# Designing a nanobody against FadD19

The target is the putative long-chain-fatty-acid–CoA ligase FadD19 from Streptomyces, possibly a single domain of it.

Target sequence: MYPEEVEQALKSHPDVYDALVAGVPDPQWGHHVAAVVQVREGAARPSLEEIQSHCRDRLAGYKIPRQLVIAQAIQRSPSGKADYRWAREVAVAADR

Starting nanobody, numbered sequentially along the chain: EVQLVESGGGLVQAGGSLRLSCVASGIIDGLGLMAWYRQPPGNERDWVATIYSRITYYADSVKGRFTVSRDNAKNTLYLQMNSLEPEDTATYYCWDYDDMIWGQGTLVTVSS

Co-folded model of the target and the binder:
């Protein structure tokens, strides 16, 4: 799937400063969608349910993240390009 | 920069076997999460198999018949397809989750 659409929906959430979306290996679907989110300074940490509710109004159901990980900062390549390998590694580590 | 090239497709009789390859060029840190998809004529792309490190997953329709593997030294992904059926006729694509790119595809035609 195209992570930019999901990332834009996440960033429209008032507590979200930045986000990357990665596919995580999944035995049933091939992958599931994980959201790695940097929260705005001073904002409360949103729950997975809050993020899903926000996305449900904006995205088809299969695009809604099934996993949420809060990160201190979103990692991008030196050129500013999204680092999806990093995002996946963070999500896999959190998903034990 | 990163490019994926699939090969190994062709015409095969039902019950036969084929081995597809996907060579990745421009990869800096080795292969990450990779997958095979297929697009039957006139249909959408369907997930076939996923490989991440040593973990492999398969769609129900291909379990027991298809095996995904990779050679990290060659940055190459493989799909061994056995016991092929006419329903397996499709263009097969590899997908690189890190770089969000597809290969050009390789056509597999299974005749009865």
């Amino acid at each position: 799937m195209y992570p930019e659409e999901v990332e834009q929906a996440l960033k429209s959430h008032p507590d979200v400063y930045d986000a990357l979306v990665a596919g995580v290996p999944d035995p049933q679907w091939g992958h599931h969608v994980a959201a790695v989110v940097q929260v705005r300074e001073g904002a409360a940490r949103p729950s997975l349910e809050e993020i899903q509710s926000h996305c449900r109004d904006r995205l088809a159901g299969y695009k809604i993240p099934r996993q949420l990980v809060i990160a201190q900062a979103i990692q991008r390549s030196p050129s500013g390009k999204a680092d999806y390998r990093w995002a996946r590694e963070v999500a896999v580590a959190a998903d034990r | 920069e990163v490019q994926l090239v699939e090969s190994g497709g062709g015409l095969v009789q039902a019950g036969g076997s084929l081995r597809l390859s996907c060579v990745a060029s421009g990869i800096i840190d080795g292969l990450g999460l990779m997958a095979w998809y297929r697009q039957p004529p006139g249909n959408e792309r369907d997930w076939v198999a996923t490989i991440y490190s040593r973990i492999t997953y398969y769609a129900d329709s291909v379990k027991g018949r298809f095996t995904v593997s990779r050679d990290n030294a060659k940055n190459t992904l493989y799909l061994q397809m056995n016991s092929l059926e006419p329903e397996d006729t499709a263009t097969y694509y590899c997908w690189d989750y890190d770089d969000m790119i597809w290969g050009q595809g390789t056509l597999v035609t299974v005749s009865s």

All structures and binding outcomes here are computational predictions, and none has been measured.

## The CDR loops

What do Y52W and Y57M do to the starting binder, our first reference? In its CDR2, Y52 lies against target P25, R88 and V92, and Y57 against target P25, D26 and P27.

Prediction: The pair is predicted to destabilize the complex greatly, leaving no reliable binding mode. Tryptophan may crowd the site, or methionine may fit the prolines less well than a flat ring.

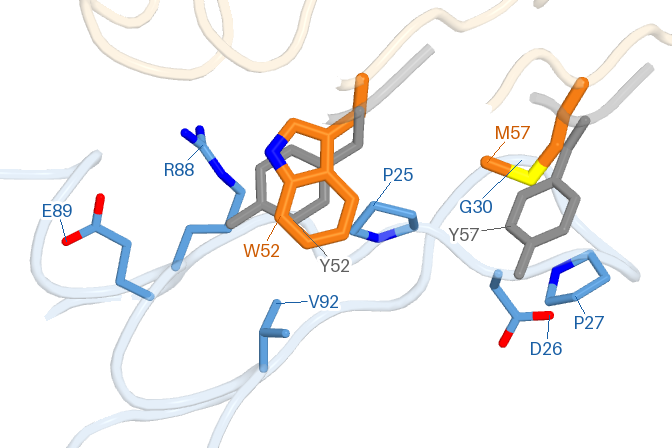
Y52W and Y57M near target P25, P27 and R88, with old side chains gray, new ones orange and target residues blue. Here and below, any dashes link polar atoms that lie close in one sampled model; the discussion ignores those that don't recur across predictions.

What about L33Y with Y97V? L33 in CDR1 touches target P25 and R88, while Y97 in CDR3 rests on target H31 and hydrogen-bonds to it.

Prediction: A large predicted loss, with no dependable placement of the binder. One side chain grows and the other shrinks, and either could spoil the fit.

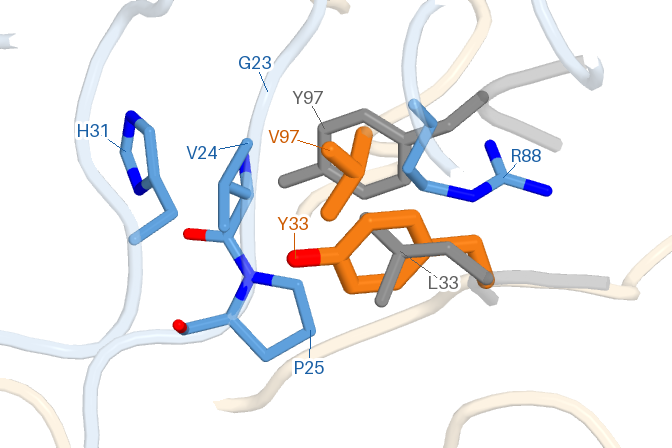
L33Y and Y97V near target G23, P25 and H31.

How does CDR3 respond to D98E and M100E? D98 forms salt bridges with target R85 and R88, and M100 contacts target P3 and Y84.

Prediction: Together they are predicted to stabilize the complex, and this design becomes the reference. E98 keeps only the R88 salt bridge, while E100 touches target M1 and hydrogen-bonds to the backbone of M1 and Y2. Binder L33, W47 and T50 gain contacts with target G23, P27 and P25, respectively, though Y97 loses its hydrogen bond to H31. The new backbone bonds may help, but this design cannot separate the two substitutions.

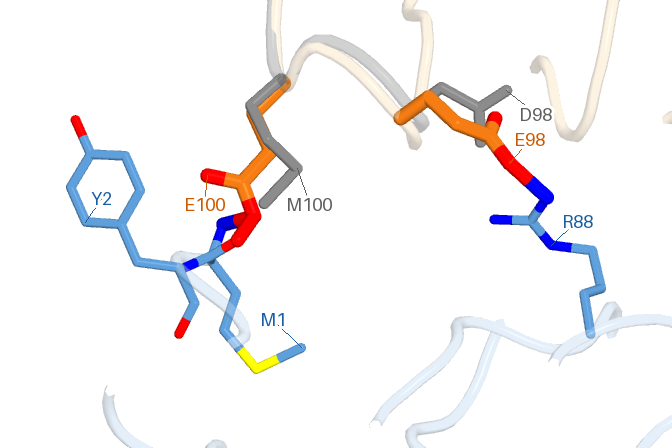
D98E and M100E near target M1, Y2 and R88, with the old binder overlaid on the new pose.

## CDR1 and CDR2 around target P25

What follows from L31Y and I55T? L31 in CDR1 only grazes target R85, and I55 in CDR2 sits against target P25.

Prediction: The predicted loss is large, and no convincing pose emerges. Threonine may weaken the nonpolar cover over P25, although the bulkier tyrosine could also be responsible.

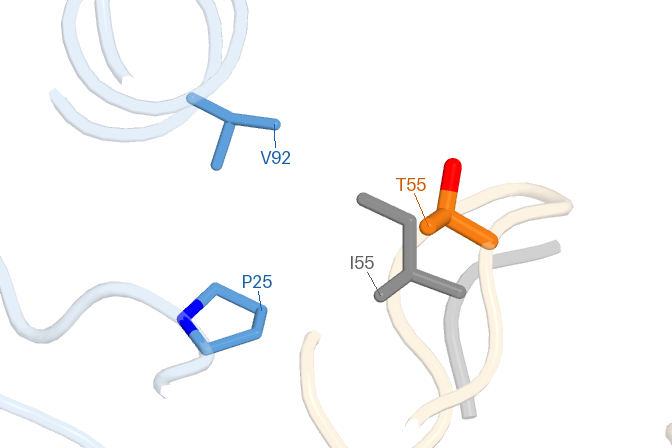
I55T near target P25 and V92.

And if L31Y is paired with L33Q? L31 has just its light touch on target R85, whereas L33 now meets target G23, P25 and R88.

Prediction: This pair is predicted to destabilize the complex severely, leaving the binder's position uncertain. A polar amide may suit the surface at G23 and P25 poorly, but L31Y clouds the attribution.

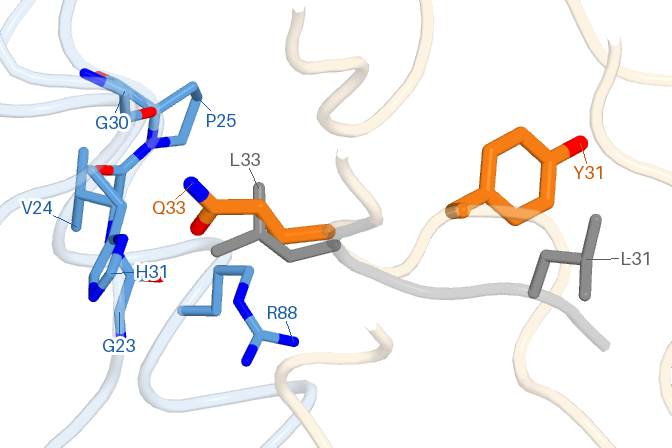
L33Q and L31Y overlaid on the reference pose, near target G23, P25 and R88.

What happens with G32S and Y57D? G32 in CDR1 brushes target R85, and Y57 covers target P25, D26 and P27.

Prediction: A predicted loss, with the binder in a different pose. D57 forms salt bridges with target R85 and R88, while S32 lightly touches target M1, Y2 and Y62. The new charge pairs apparently do not make up for the original arrangement.

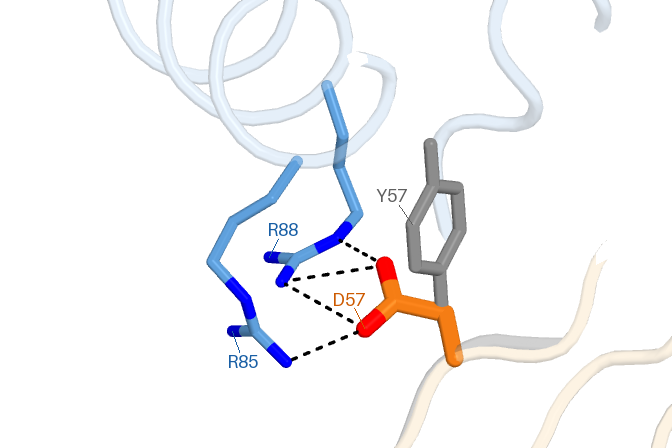
Y57D near target R85 and R88, with the old binder overlaid on the new pose.

What does L33V do by itself? Valine is one carbon smaller than the leucine that contacts target G23, P25 and R88.

Prediction: It is predicted to destabilize the complex sharply, and no trustworthy pose remains. Being nonpolar seems insufficient here, so leucine's particular reach and shape probably matter.

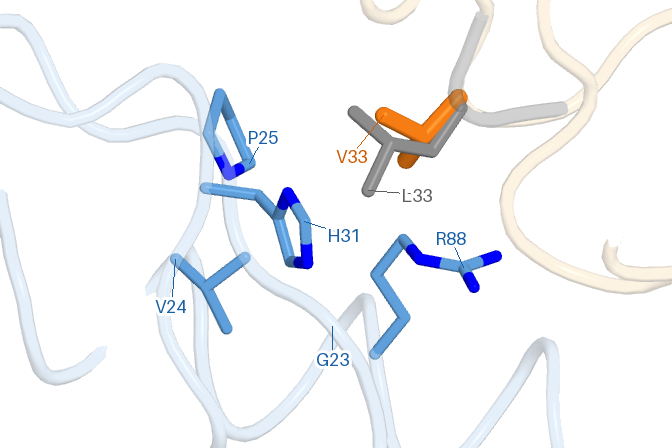
L33V overlaid on the reference pose, near target G23, P25 and R88.

How do L33M and Y57P fare? Both original residues touch target P25, with L33 also reaching G23 and R88, and Y57 reaching D26 and P27.

Prediction: The result is a large predicted loss without a well-defined complex. Methionine lacks leucine's branch, and proline removes the aromatic ring while constraining the backbone. Either might be the cause.

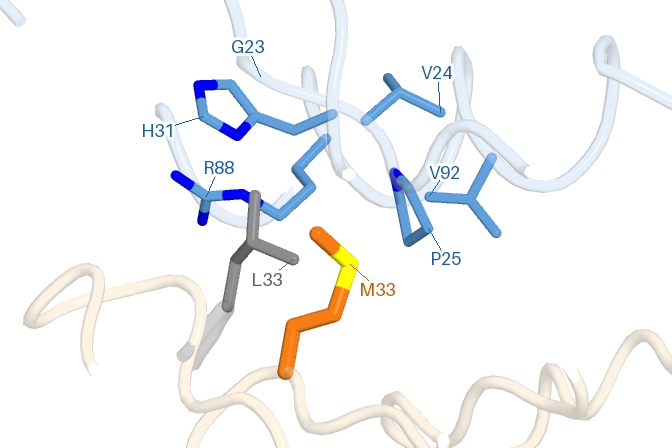
L33M near target G23, P25 and R88.

What is the effect of Y57K alone? It puts a positive charge in place of the ring lying along target P25, D26 and P27.

Prediction: Lysine is predicted to destabilize the complex greatly, with no credible docking. Although D26 is acidic, this proline-rich stretch seems to favor a broad ring over a complementary charge.

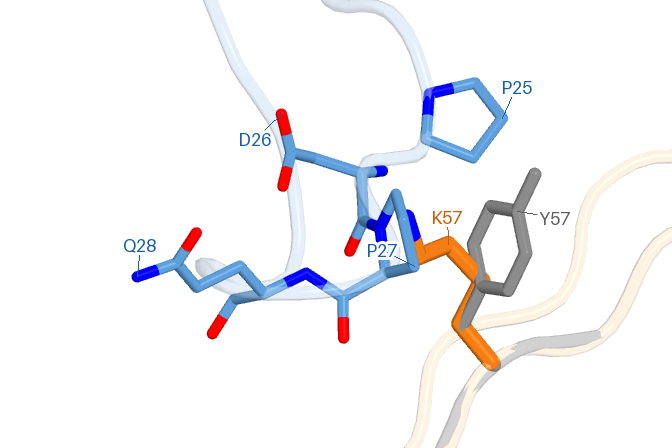
Y57K overlaid on the reference pose, near target P25, D26 and P27.

## CDR3 and CDR1 around target H31 and R85

What does Y97S change? In the reference, Y97 rests on target A22, G23 and H31 and hydrogen-bonds to the G23 backbone.

Prediction: A large predicted loss, and the pose becomes unreliable. Serine keeps a hydroxyl but probably cannot span the same distance or cover the same surface.

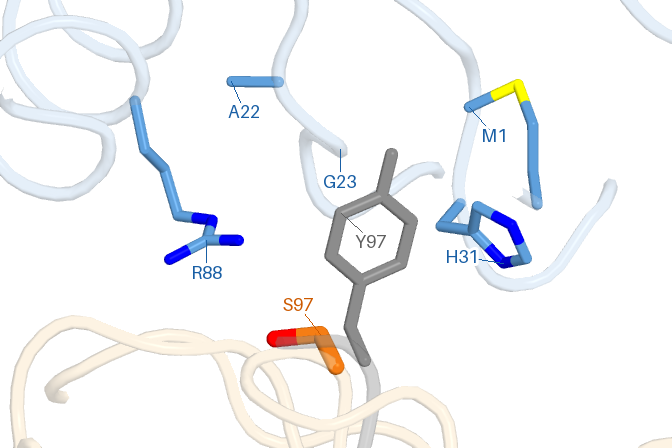
Y97S overlaid on the reference pose, near target A22, G23 and H31.

How does L31E fare? It places an acid where leucine makes only glancing contact with target R85.

Prediction: The complex is predicted to be strongly destabilized. The binder adopts another pose, with E31 against target Y2. The old contact does not explain so large an effect, and leucine may instead help shape CDR1.

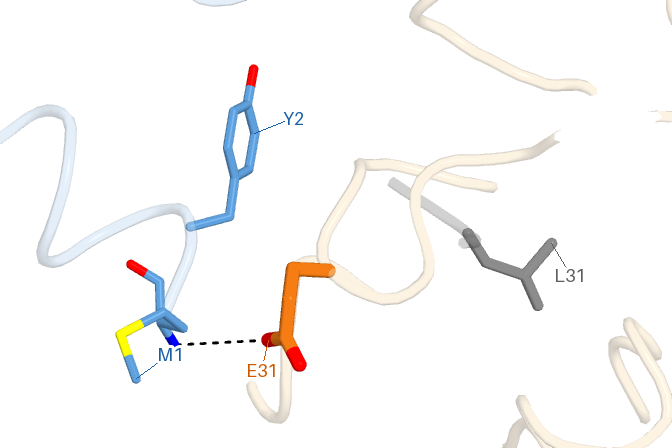
L31E near target M1 and Y2, with the old binder overlaid on the new pose.

What about D29E with Y57L? D29 in CDR1 now just skims target R85, while Y57 lies along target P25, D26 and P27.

Prediction: The pair gives a large predicted loss and no settled binding mode. Losing the ring is a plausible cause, as with the other replacements of Y57, but D29E may contribute.

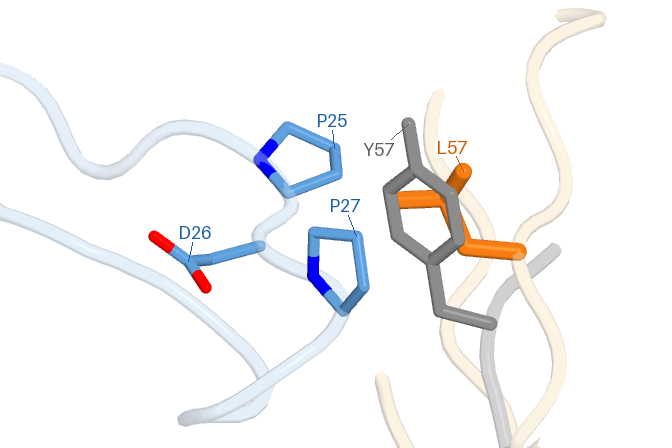
Y57L near target P25, D26 and P27.

What do L33I and E98D do together? L33 contacts target G23, P25 and R88, and E98 forms a salt bridge with R88.

Prediction: They are predicted to destabilize the complex markedly, leaving no dependable pose. Isoleucine moves the branch toward the backbone, which may disturb packing, though this design alone cannot clear the shorter acid.

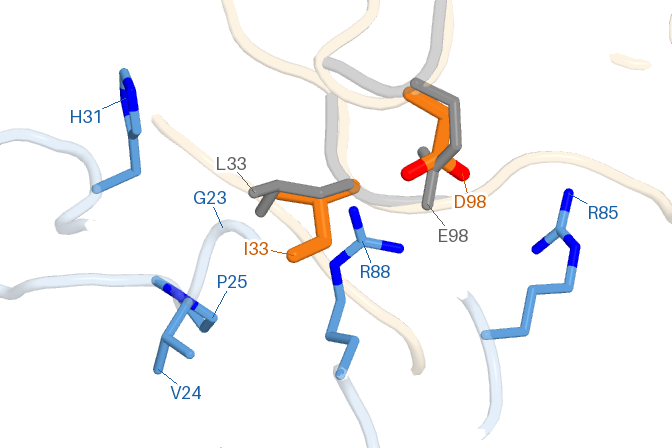
L33I and E98D overlaid on the reference pose, near target P25, R85 and R88.

What comes of W95R? This CDR3 tryptophan lies against target H31.

Prediction: The predicted loss is large, and the binder cannot be placed with confidence. Arginine probably replaces the broad indole surface poorly, and it adds positive charge facing a site that already carries arginines.

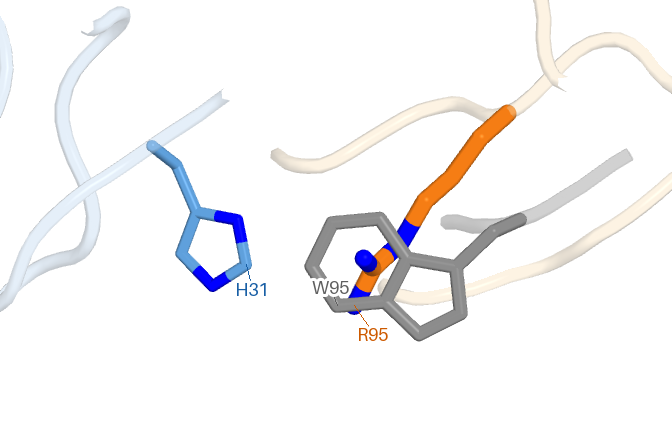
W95R near target H31.

How does CDR1 respond to G30P? Binder G30 hydrogen-bonds through its backbone to target R85.

Prediction: Proline is predicted to destabilize the complex greatly, with no clear pose. Its ring may prevent the backbone conformation that glycine uses to make this bond.

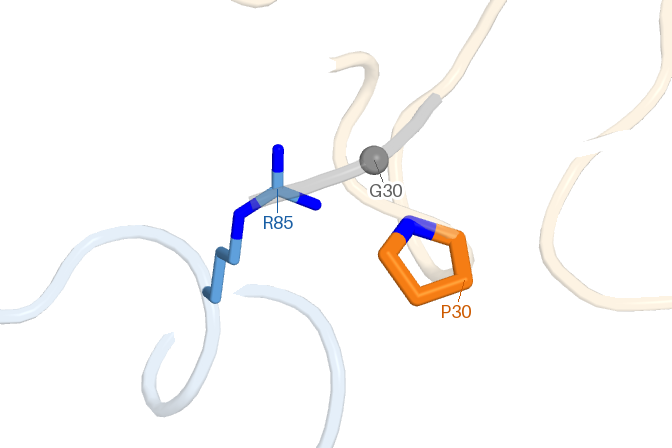
G30P overlaid on the reference pose, near target R85.

## CDR3 between target M1 and R88

What does E100L do? E100 touches target M1 and hydrogen-bonds to the backbone of M1 and Y2.

Prediction: A large predicted loss, without a reliable complex. Leucine's side chain cannot accept hydrogen bonds, which suggests that this position favors a polar or acidic group.

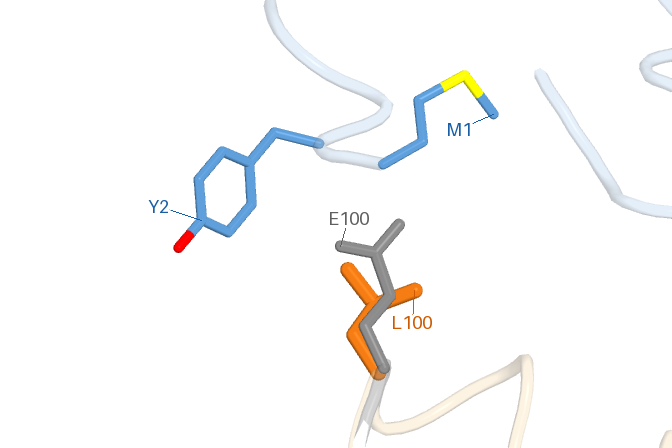
E100L overlaid on the reference pose, near target M1 and Y2.

What about E98D on its own? It shortens the acid paired with target R88, restoring the starting residue.

Prediction: This substitution is predicted to stabilize the complex, and the design becomes the reference. D98 keeps the R88 salt bridge, so the contacts do not explain the gain. The result points to L33I as the problem in the earlier pairing, and to M100E as the source of the earlier gain.

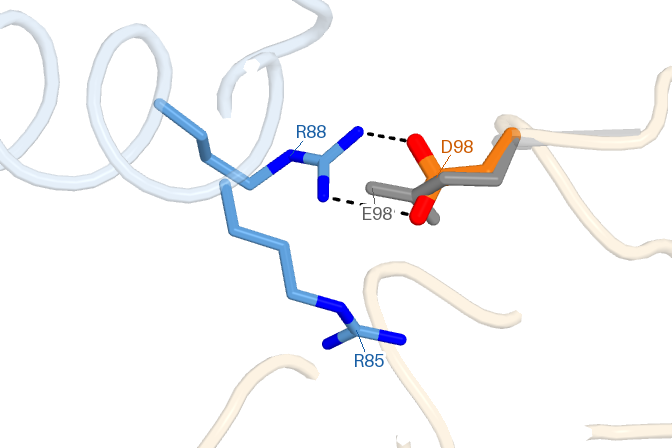
E98D near target R85 and R88.

What happens with Y97W? It enlarges the ring that contacts target A22, G23 and H31 at a position hydrogen-bonded to the G23 backbone.

Prediction: A predicted loss. W97 retains the three packing contacts and adds target M1, but the hydrogen bond disappears. Tyrosine's combination of ring and hydroxyl seems to suit the site better than extra surface.

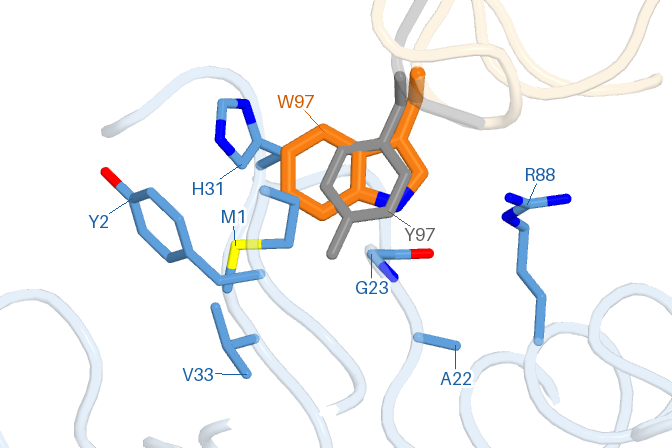
Y97W near target M1, A22, G23 and H31.

## What the target favors

The best design overall is the reference carrying D98 and E100: EVQLVESGGGLVQAGGSLRLSCVASGIIDGLGLMAWYRQPPGNERDWVATIYSRITYYADSVKGRFTVSRDNAKNTLYLQMNSLEPEDTATYYCWDYDDEIWGQGTLVTVSS

It differs from the start only by M100E, yet shows a large predicted gain. Its modelled interface is moderately confident.

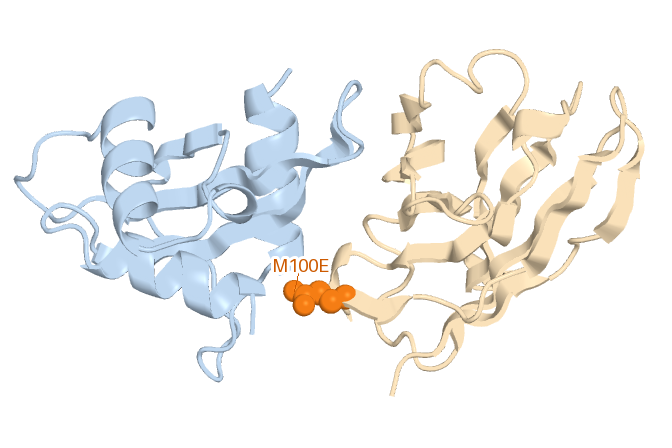
The final complex, with the target pale blue, the binder pale orange and the side chain that differs from the start as orange spheres.

The predictions favor closely fitted nonpolar and aromatic side chains around target G23 to P27. Binder L33, I55, Y52 and Y57 all meet P25, and Y52 also hydrogen-bonds to target E89. Framework W47 and CDR2 T50, neither of them varied, contact the target loop around G30. Beside target H31, the predictions favor W95 and Y97, with Y97 bonded to the G23 backbone.

They also favor a short acid at binder position 98 for target R88, glycine at 30 for the backbone bond to target R85, and glutamate at 100 over methionine or leucine. E100 is not among the final model's main contacts, so how it helps remains uncertain.

The predictions argue against reshaping L33, removing the rings at 57, 95 or 97, enlarging Y97, stiffening binder G30 or putting an acid at L31. The evidence for Y52 and I55 is weaker, since each was changed only alongside another residue.